Student: The target is a DUF4468 domain-containing protein from Dyadobacter.

Target sequence: MKSQIRSILAAALLLTTLSLNAQTISPGKQTIDKQEYFGLNLNQNIAEKYLSKYWESYLDKFGKVKSKRGVYSIEKASIPSVSNAPVQLTSQINSGKDLSQVFLALYVNGQYVTNASDDIYKNAESILRDFSDYAGVREEARVADEIFTSSEKSYQKQTKDNDNTAKEIEKTEKKLTEMRAELEKKKLEAENSLVDLQNKQKTLEAAKSRVK

Starting binder: SRARRRRHDRAFRRFRKAFLAFLEDFIAHARPFQYRIRDVIDRGGSGEQIAAVVADFMATPKFDALVDELARLMRASAALRAENRELDLEEANQ

Co-folded model of the target and the binder:
Amino acid sequence: MKSQIRSILAAALLLTTLSLNAQTISPGKQTIDKQEYFGLNLNQNIAEKYLSKYWESYLDKFGKVKSKRGVYSIEKASIPSVSNAPVQLTSQINSGKDLSQVFLALYVNGQYVTNASDDIYKNAESILRDFSDYAGVREEARVADEIFTSSEKSYQKQTKDNDNTAKEIEKTEKKLTEMRAELEKKKLEAENSLVDLQNKQKTLEAAKSRVK
Amino acid sequence: SRARRRRHDRAFRRFRKAFLAFLEDFIAHARPFQYRIRDVIDRGGSGEQIAAVVADFMATPKFDALVDELARLMRASAALRAENRELDLEEANQ
């Protein structure tokens, strides 16, 4: 059994590699509540419904997350890779037709982190890459669990339908046995009727022979 | 009984949570190896190079832990399925 499990997991590695998604991170700006924010965009092929839960959970490690209508903020985020000073974090998740977008604005030391040449920007980019991997793992697991659940439900229904069919076969076999017994009884009754008919025929022939 | 059905349902929910956690754990461990395999493919590498990455993945202590956990989950699933059939039969005979 463990040998078979080892093979299954090795095959699973190969199959899940085929579904590995590329991520894109780019600088950008967004207007949130009539204020312009400058930061980074991450595109992720995860529906906003699930991505928002992953993002909020991920952000918890940086401070107290306030969320409202898809906008996330942490007033004094602790992000040592970006700064030893408190960071103002503002983020928004937007959904497009096929992709969800996470916008991340980090304001530190009087400036937004927007310059792709800066080490601070590269560290912020690493945060989004880490989140993308974090979310990707969870989304792949969620989808796999959904498929397993659907397959299990279908199997249970099929098993139940098969059990019901087996019960109907059993009932039909019992009825067939009863019908065969009844047929044998009727055959015996017919045999007795034939004997009786033959005896009455003999009596008739005997009576006919006495008539003149 | 009703109490036995409720315990079964709780155990089934615990199993589902554990199975999801296993899937997350497997994918998290597999992710670096997935990237290595994609790198091999992207540079036109051979199947032998891919097999070497798979072998490295299978050689990790974490892989052995994942094998053990899946074996445990498969036994739990079988036990839950057997218990469900027993309960279904009892309820049908009431």
């Amino acid at each position: 059994m463990k040998s078979q499990i080892r093979s299954i997991l090795a095959a699973a590695l190969l199959l899940t590699t085929l579904s590995l998604n590329a991520q894109t991170i780019s600088p950008g700006k967004q207007t949130i509540d009539k204020q312009e924010y400058f930061g980074l965009n991450l595109n992720q092929n995860i529906a906003e419904k699930y991505l928002s839960k992953y993002w909020e959970s991920y952000l918890d490690k940086f401070g107290k997350v306030k969320s409202k209508r898809g906008v996330y903020s942490i007033e004094k985020a602790s992000i040592p890779s970006v700064s030893n000073a408190p960071v103002q974090l503002t983020s928004q998740i937007n959904s497009g037709k096929d992709l969800s977008q996470v916008f991340l604005a980090l304001y530190v030391n009087g400036q937004y982190v927007t310059n792709a040449s800066d080490d601070i920007y590269k560290n912020a980019e690493s945060i989004l890459r880490d989140f993308s991997d974090y979310a990707g793992v969870r989304e792949e697991a969620r989808v796999a669990d959904e498929i397993f659940t659907s397959s299990e439900k279908s199997y249970q229904k099929q098993t139940k339908d098969n059990d019901n069919t087996a019960k109907e076969i059993e009932k039909t076999e019992k009825k067939l046995t009863e019908m065969r017994a009844e047929l044998e009884k009727k055959k015996l009754e017919a045999e007795n009727s034939l004997v009786d008919l033959q005896n009455k025929q003999k009596t008739l022939e005997a009576a006919k022979s006495r008539v003149k | 009984s009703r109490a036995r059905r409720r315990r079964h349902d709780r155990a089934f929910r615990r199993f589902r949570k554990a199975f999801l956690a296993f899937l997350e754990d497997f994918i998290a461990h597999a992710r670096p190896f997935q990237y290595r395999i994609r790198d091999v493919i992207d540079r036109g590498g051979s199947g032998e190079q891919i097999a070497a990455v798979v072998a490295d993945f299978m050689a990790t202590p974490k892989f052995d832990a994942l094998v053990d956990e899946l074996a445990r989950l498969m036994r739990a699933s079988a036990a839950l399925r057997a218990e469900n059939r027993e309960l279904d039969l009892e309820e049908a005979n009431q």

All structures and outcomes here are computed, not measured. What does Arg81Leu do to the binder?

Tutor: The predicted effect is neutral. In the binder's third helix, Arg81 has no stable partner, whereas leucine rests against the target's Tyr155. That hydrophobic contact brings no clear advantage, so the starting design remains the incumbent.

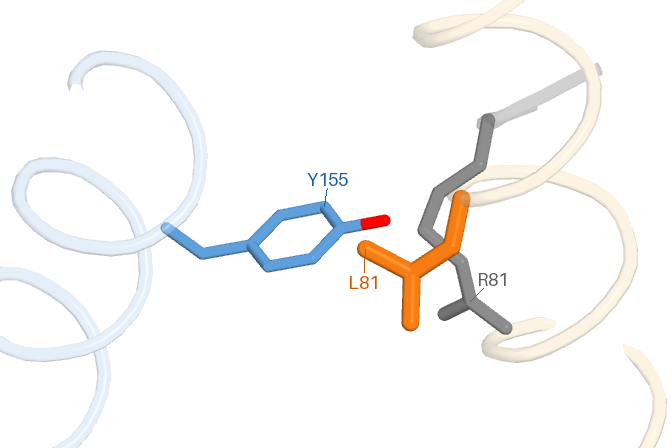
Arg81Leu beside target Tyr155, with the old side chain gray, the new one orange and the target blue. Each close-up shows one of several predicted models, with close polar atoms joined by dashes; the text goes by what most predictions agree on, which may be fewer bonds.

Student: What about Arg16Tyr with Glu24Leu, in the first helix?

Tutor: This mutant comes out level in the prediction. Arg16 forms a salt bridge with target Asp145 and a hydrogen bond to Thr149, while tyrosine finds no lasting contact. Position 24 shifts from target Ala141 to Val137. The changes may each matter little or may offset each other, and neither is kept.

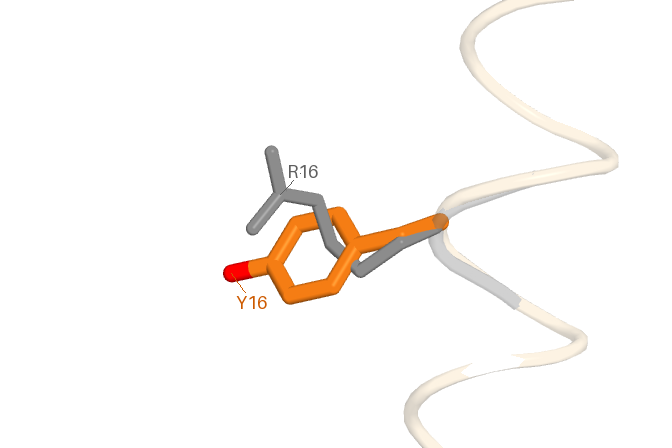
Arg16Tyr, with the old binder laid onto the new pose and no target residue near enough to draw.

Student: And Val67Gln, in the third helix?

Tutor: The modelled interface holds steady. Like valine, glutamine lies against the target's Lys2, Ile5 and Arg6, and its amide adds hydrogen bonds to Arg6 and the Lys2 backbone. However, binder Asp68 loses its salt bridge to Lys2, perhaps cancelling any gain. Valine stays.

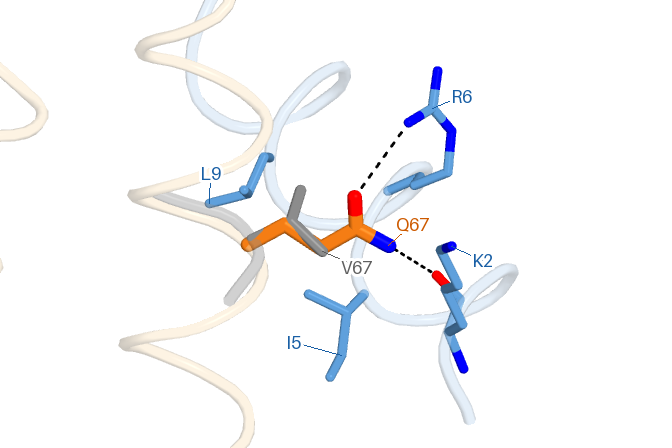
Val67Gln among target Lys2, Ile5, Arg6 and Leu9.

Student: How does Phe63Glu fare, one turn earlier?

Tutor: It is computed to be neutral. Phenylalanine sits against target Arg6 and Leu9; glutamate still reaches the leucine and forms a salt bridge with the arginine. Charge pairing may stand in for aromatic packing, though contacts shift elsewhere too. The incumbent stands.

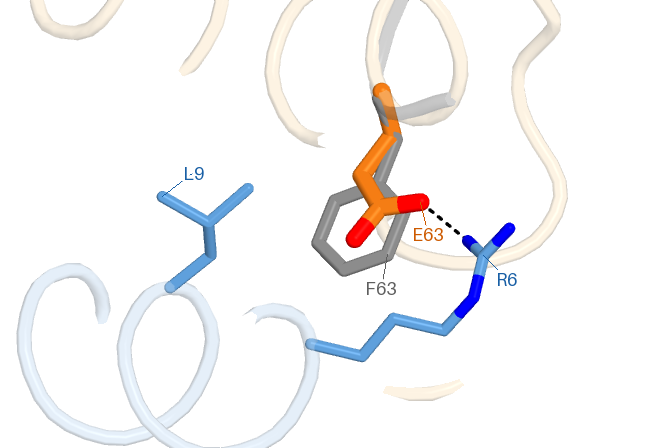
Phe63Glu near target Arg6 and Leu9, with the old binder superimposed on the new pose.

Student: What happens with Arg31Met, in the first helix?

Tutor: The modelled interface improves. Arginine touches the target's Leu20 and pairs with its Glu140. Methionine gives up both and settles against target Asp133 and Val137. A flexible, nonpolar side chain plausibly fits beside that valine better than arginine's bulky charged tip, even at the cost of a salt bridge. This mutant becomes the incumbent.

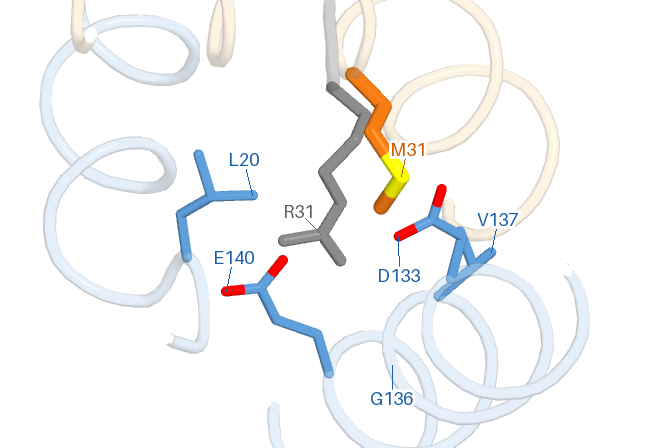
Arg31Met with target Leu20, Asp133, Gly136, Val137 and Glu140.

Student: And Phe19Arg, in the same helix?

Tutor: It comes out far ahead in the prediction. Phenylalanine contacts only the target's Phe148. Arginine preserves that contact while adding salt bridges to target Asp145 and Glu152 and a hydrogen bond to Thr149. The likely reason is that this patch is an aromatic ring flanked by acids: arginine's long stem can cover the ring while its positive end meets the polar surroundings. Arg19 is carried forward with Met31.

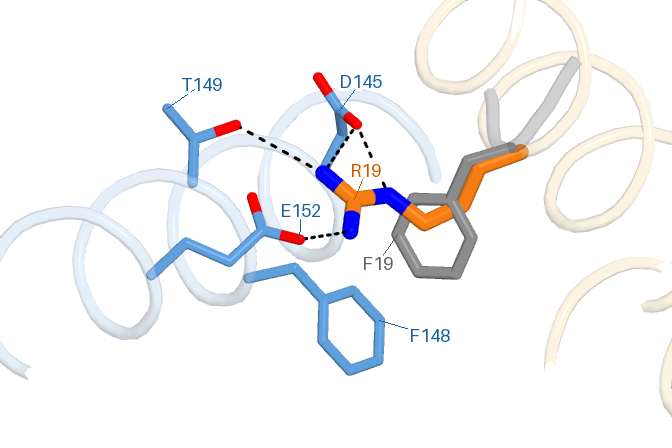
Phe19Arg with target Asp145, Phe148, Thr149 and Glu152.

Student: What does Ile27Phe do together with Arg81Leu?

Tutor: The predicted effect is positive. In the first helix, Phe27 retains isoleucine's contacts with target Val137, Glu140 and Ala141 and also reaches Thr16, spanning two target helices. Arg81 touches target Tyr155 in the incumbent, and leucine extends that to Gln156. Meanwhile, binder Arg16 moves from target Asp145 and Thr149 to Glu152. Fuller packing may explain the gain. Arg81Leu alone is neutral in the starting design, but the background now differs, so the credit belongs to the pair. Both join the incumbent.

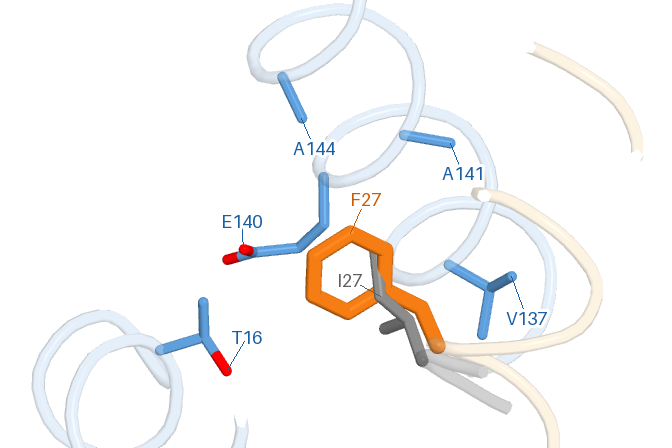
Ile27Phe with target Thr16, Val137, Glu140, Ala141 and Ala144.

Student: How about Phe27Tyr plus nearby Ala30Arg?

Tutor: The prediction is about even. Tyrosine keeps target Glu140 and Ala141 and gains Ala144, but leaves Thr16 and Val137. Where Ala30 only grazes target Leu13, arginine leans on it, hydrogen-bonds to Thr16 and the Ala12 backbone, and pairs with Glu140. Binder Met31 also loses target Val137. The new polar bonds may merely repay lost packing, and neither change is retained.

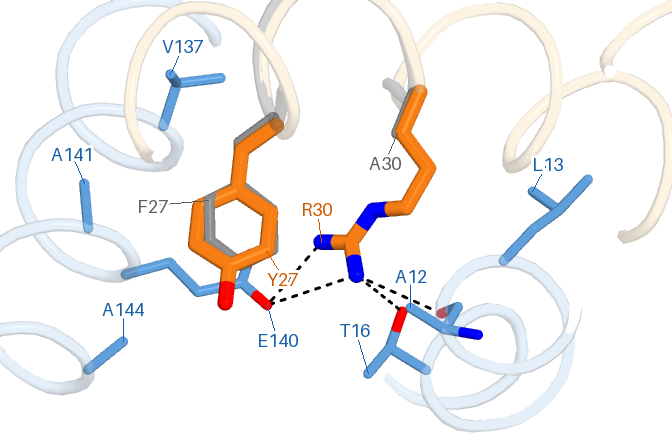
Phe27Tyr and Ala30Arg with target Ala12, Leu13, Thr16, Val137, Glu140, Ala141 and Ala144.

Student: And Arg38Lys, late in the first helix?

Tutor: It is a comparable predicted binder. Both side chains lie against Leu20 in a target loop, but only arginine hydrogen-bonds to its backbone. That bond appears dispensable, although the incumbent keeps arginine.

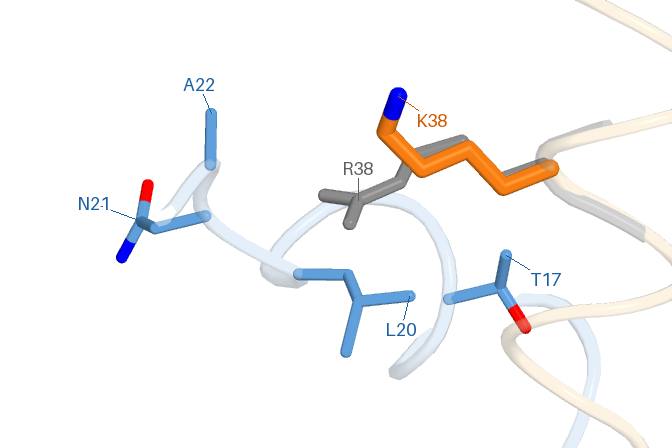
Arg38Lys near target Thr17, Leu20, Asn21 and Ala22.

Student: What comes of Phe22Met?

Tutor: The computed result hardly moves. This first-helix phenylalanine just brushes target Leu9, and methionine has no persistent partner, so there seems little to lose at the interface. Phe22 stays.

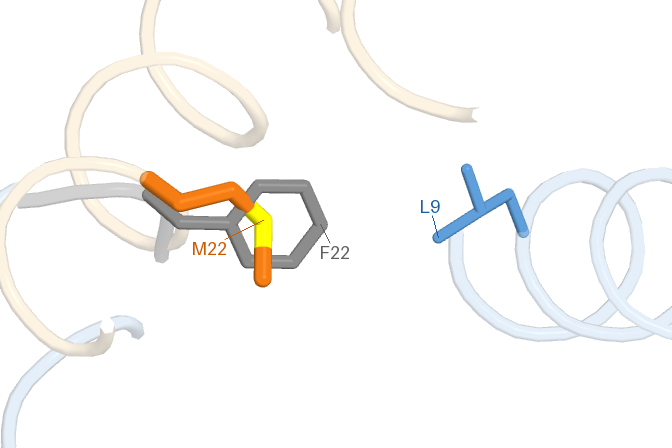
Phe22Met near target Leu9.

Student: What about Tyr35Ile with Ile37Val, also in the first helix?

Tutor: The pair is computed to be neutral. Tyr35 touches target Leu20 and Asp133 and hydrogen-bonds to the latter; isoleucine maintains none of this. At position 37, the shorter valine trades target Leu13 and Thr17 for Leu14, while binder Gln34 picks up Leu13. The contacts do not explain why losing the tyrosine costs so little. Neither change goes forward.

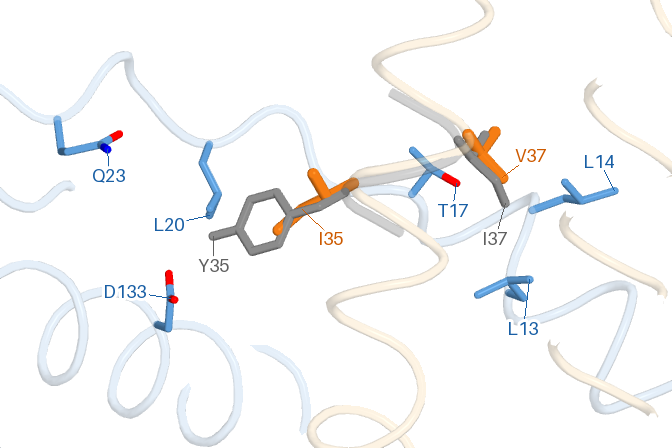
Tyr35Ile and Ile37Val with target Leu13, Leu14, Thr17, Leu20, Gln23 and Asp133.

Student: How does Met31Lys compare?

Tutor: It draws level in the prediction. Lysine leaves methionine's partners, target Asp133 and Val137, and forms a salt bridge with Glu140, as the original arginine does. So methionine's advantage over arginine is probably not simply the removal of charge. A slender, unbranched side chain may be what suits this spot, though the two comparisons have different backgrounds. Met31 remains.

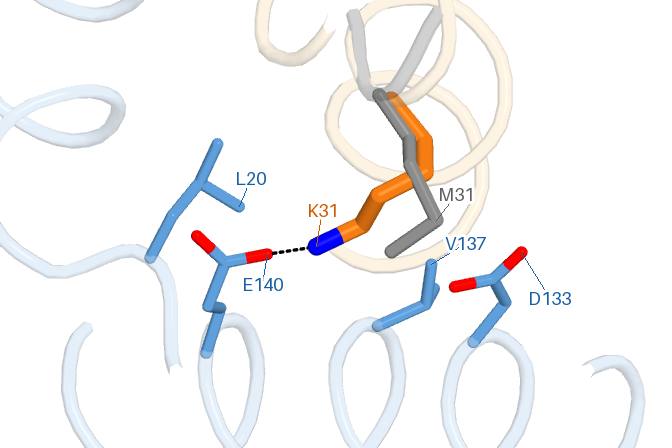
Met31Lys with target Leu20, Asp133, Val137 and Glu140.

Student: And Phe12Gln, early in the first helix?

Tutor: The modelled interface neither improves nor deteriorates. The ring rests against target Glu152, and glutamine hydrogen-bonds to it instead. An amide is a natural partner for a carboxylate, but competition from water may leave little net benefit. The incumbent is unchanged.

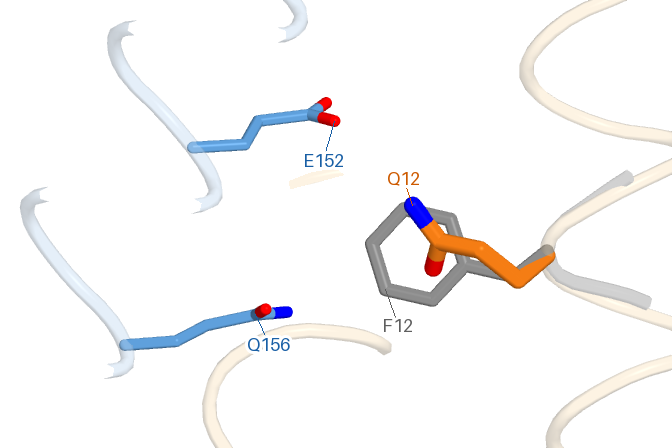
Phe12Gln near target Glu152 and Gln156.

Student: What do Phe63Tyr and Leu81Met do in the third helix?

Tutor: Their predicted effect is negligible. Tyrosine preserves the ring's contacts with target Arg6 and Leu9 and adds a hydrogen bond to the Arg6 backbone, while binder Met58 stops packing against that arginine. Met81 keeps leucine's partners, target Tyr155 and Gln156, and adds Glu152. Both replacements seem to do much the same job as their predecessors, and neither is adopted.

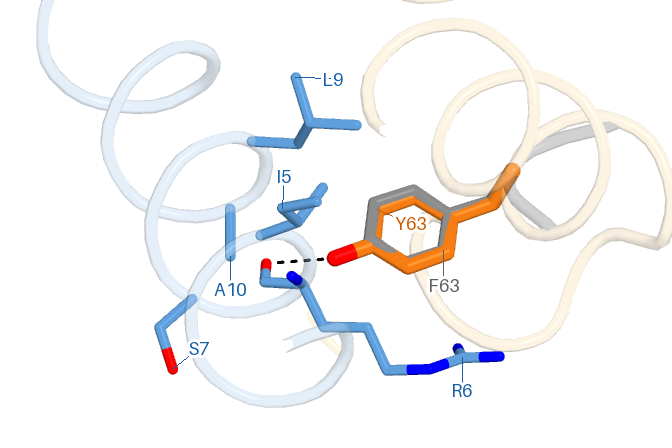
Phe63Tyr with target Ile5, Arg6, Ser7, Leu9 and Ala10.

Student: What about Glu24Val?

Tutor: This mutant is a similar predicted binder. Glutamate touches target Ala141 without forming a salt bridge, and valine touches both Ala141 and Arg138. The acid appears unnecessary at this first-helix position, but removing it gains nothing evident, so Glu24 stays.

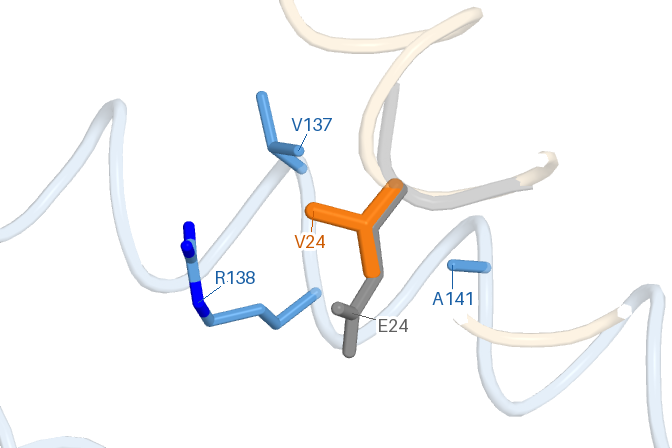
Glu24Val with target Val137, Arg138 and Ala141.

Student: And Arg38Met?

Tutor: It ties with the incumbent in the prediction. Methionine gives up arginine's packing and backbone hydrogen bond with target Leu20 and lies against Thr17 instead. Taken with the lysine mutant, this suggests that position 38 needs neither that bond nor a positive charge. Arginine is retained.

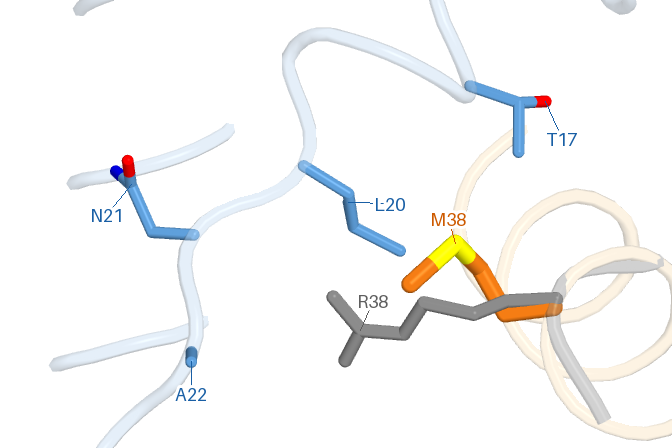
Arg38Met near target Thr17, Leu20, Asn21 and Ala22.

Student: How does Phe57Thr with Leu70Tyr turn out?

Tutor: The modelled interface is about as good as before. In the second helix, Phe57 presses against target Leu13, which the smaller threonine scarcely reaches. In the third, Tyr70 preserves leucine's contacts with target Ile5 and Leu9. Some contacts disappear elsewhere, but binder Phe26 gains target Leu13, and binder Phe33 gains Leu14 and Thr17, so those rings may compensate. Neither change is kept.

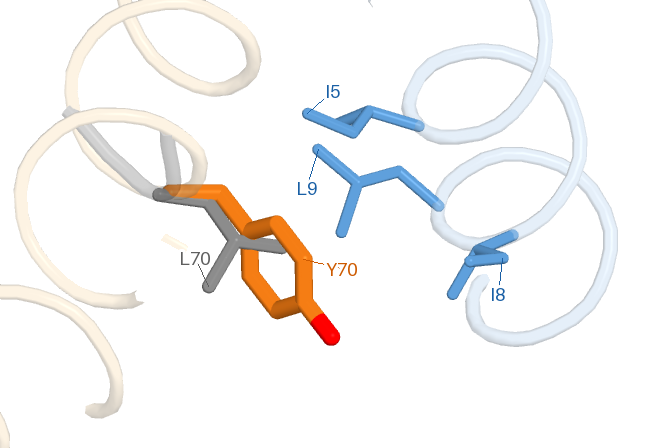
Leu70Tyr with target Ile5, Ile8 and Leu9.

Student: Which design is best overall?

Tutor: The incumbent carrying Phe19Arg, Ile27Phe, Arg31Met and Arg81Leu. It is a far better predicted binder than the start, and its interface is modelled with confidence.

Its sequence: SRARRRRHDRAFRRFRKARLAFLEDFFAHAMPFQYRIRDVIDRGGSGEQIAAVVADFMATPKFDALVDELARLMRASAALLAENRELDLEEANQ

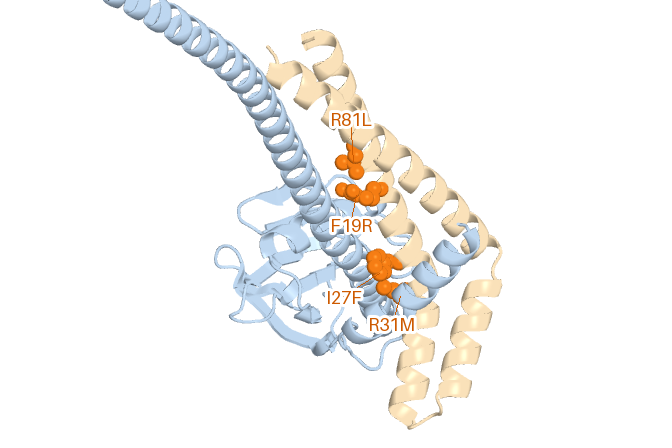
The whole final complex, with the target pale blue, the binder pale orange and side chains that differ from the start as orange spheres.

Student: What does this target want from a binder?

Tutor: The predictions most strongly favor arginine at binder position 19, where it covers target Phe148 and engages Asp145, Thr149 and Glu152. They also favor an aromatic ring at 27, between target Thr16 and the surface around Val137, in combination with leucine at 81 against Tyr155 and Gln156. At 31 they favor a slender side chain, with methionine and lysine serving about equally.

Around these, the modelled interface is largely hydrophobic. Binder Leu20 and Leu23 cover the area around target Ala141, while binder Phe26, Phe33, Ile37, Val54 and Leu70 line the target's leucine-rich first helix. Binder Asp64 and Asp68 pair with that helix's Arg6 and Lys2. None of these positions is varied alone, so their importance is inferred from contacts. Binder positions 12, 22, 24, 38, 63 and 67 tolerate the replacements tried.

The predictions argue against phenylalanine at 19, which leaves the neighboring acids without its help, and against arginine at 31. They also caution against adding polar bonds for their own sake: those that merely replace another contact tend to come out level, whereas the largest predicted gain keeps the existing packing and matches the charges around it.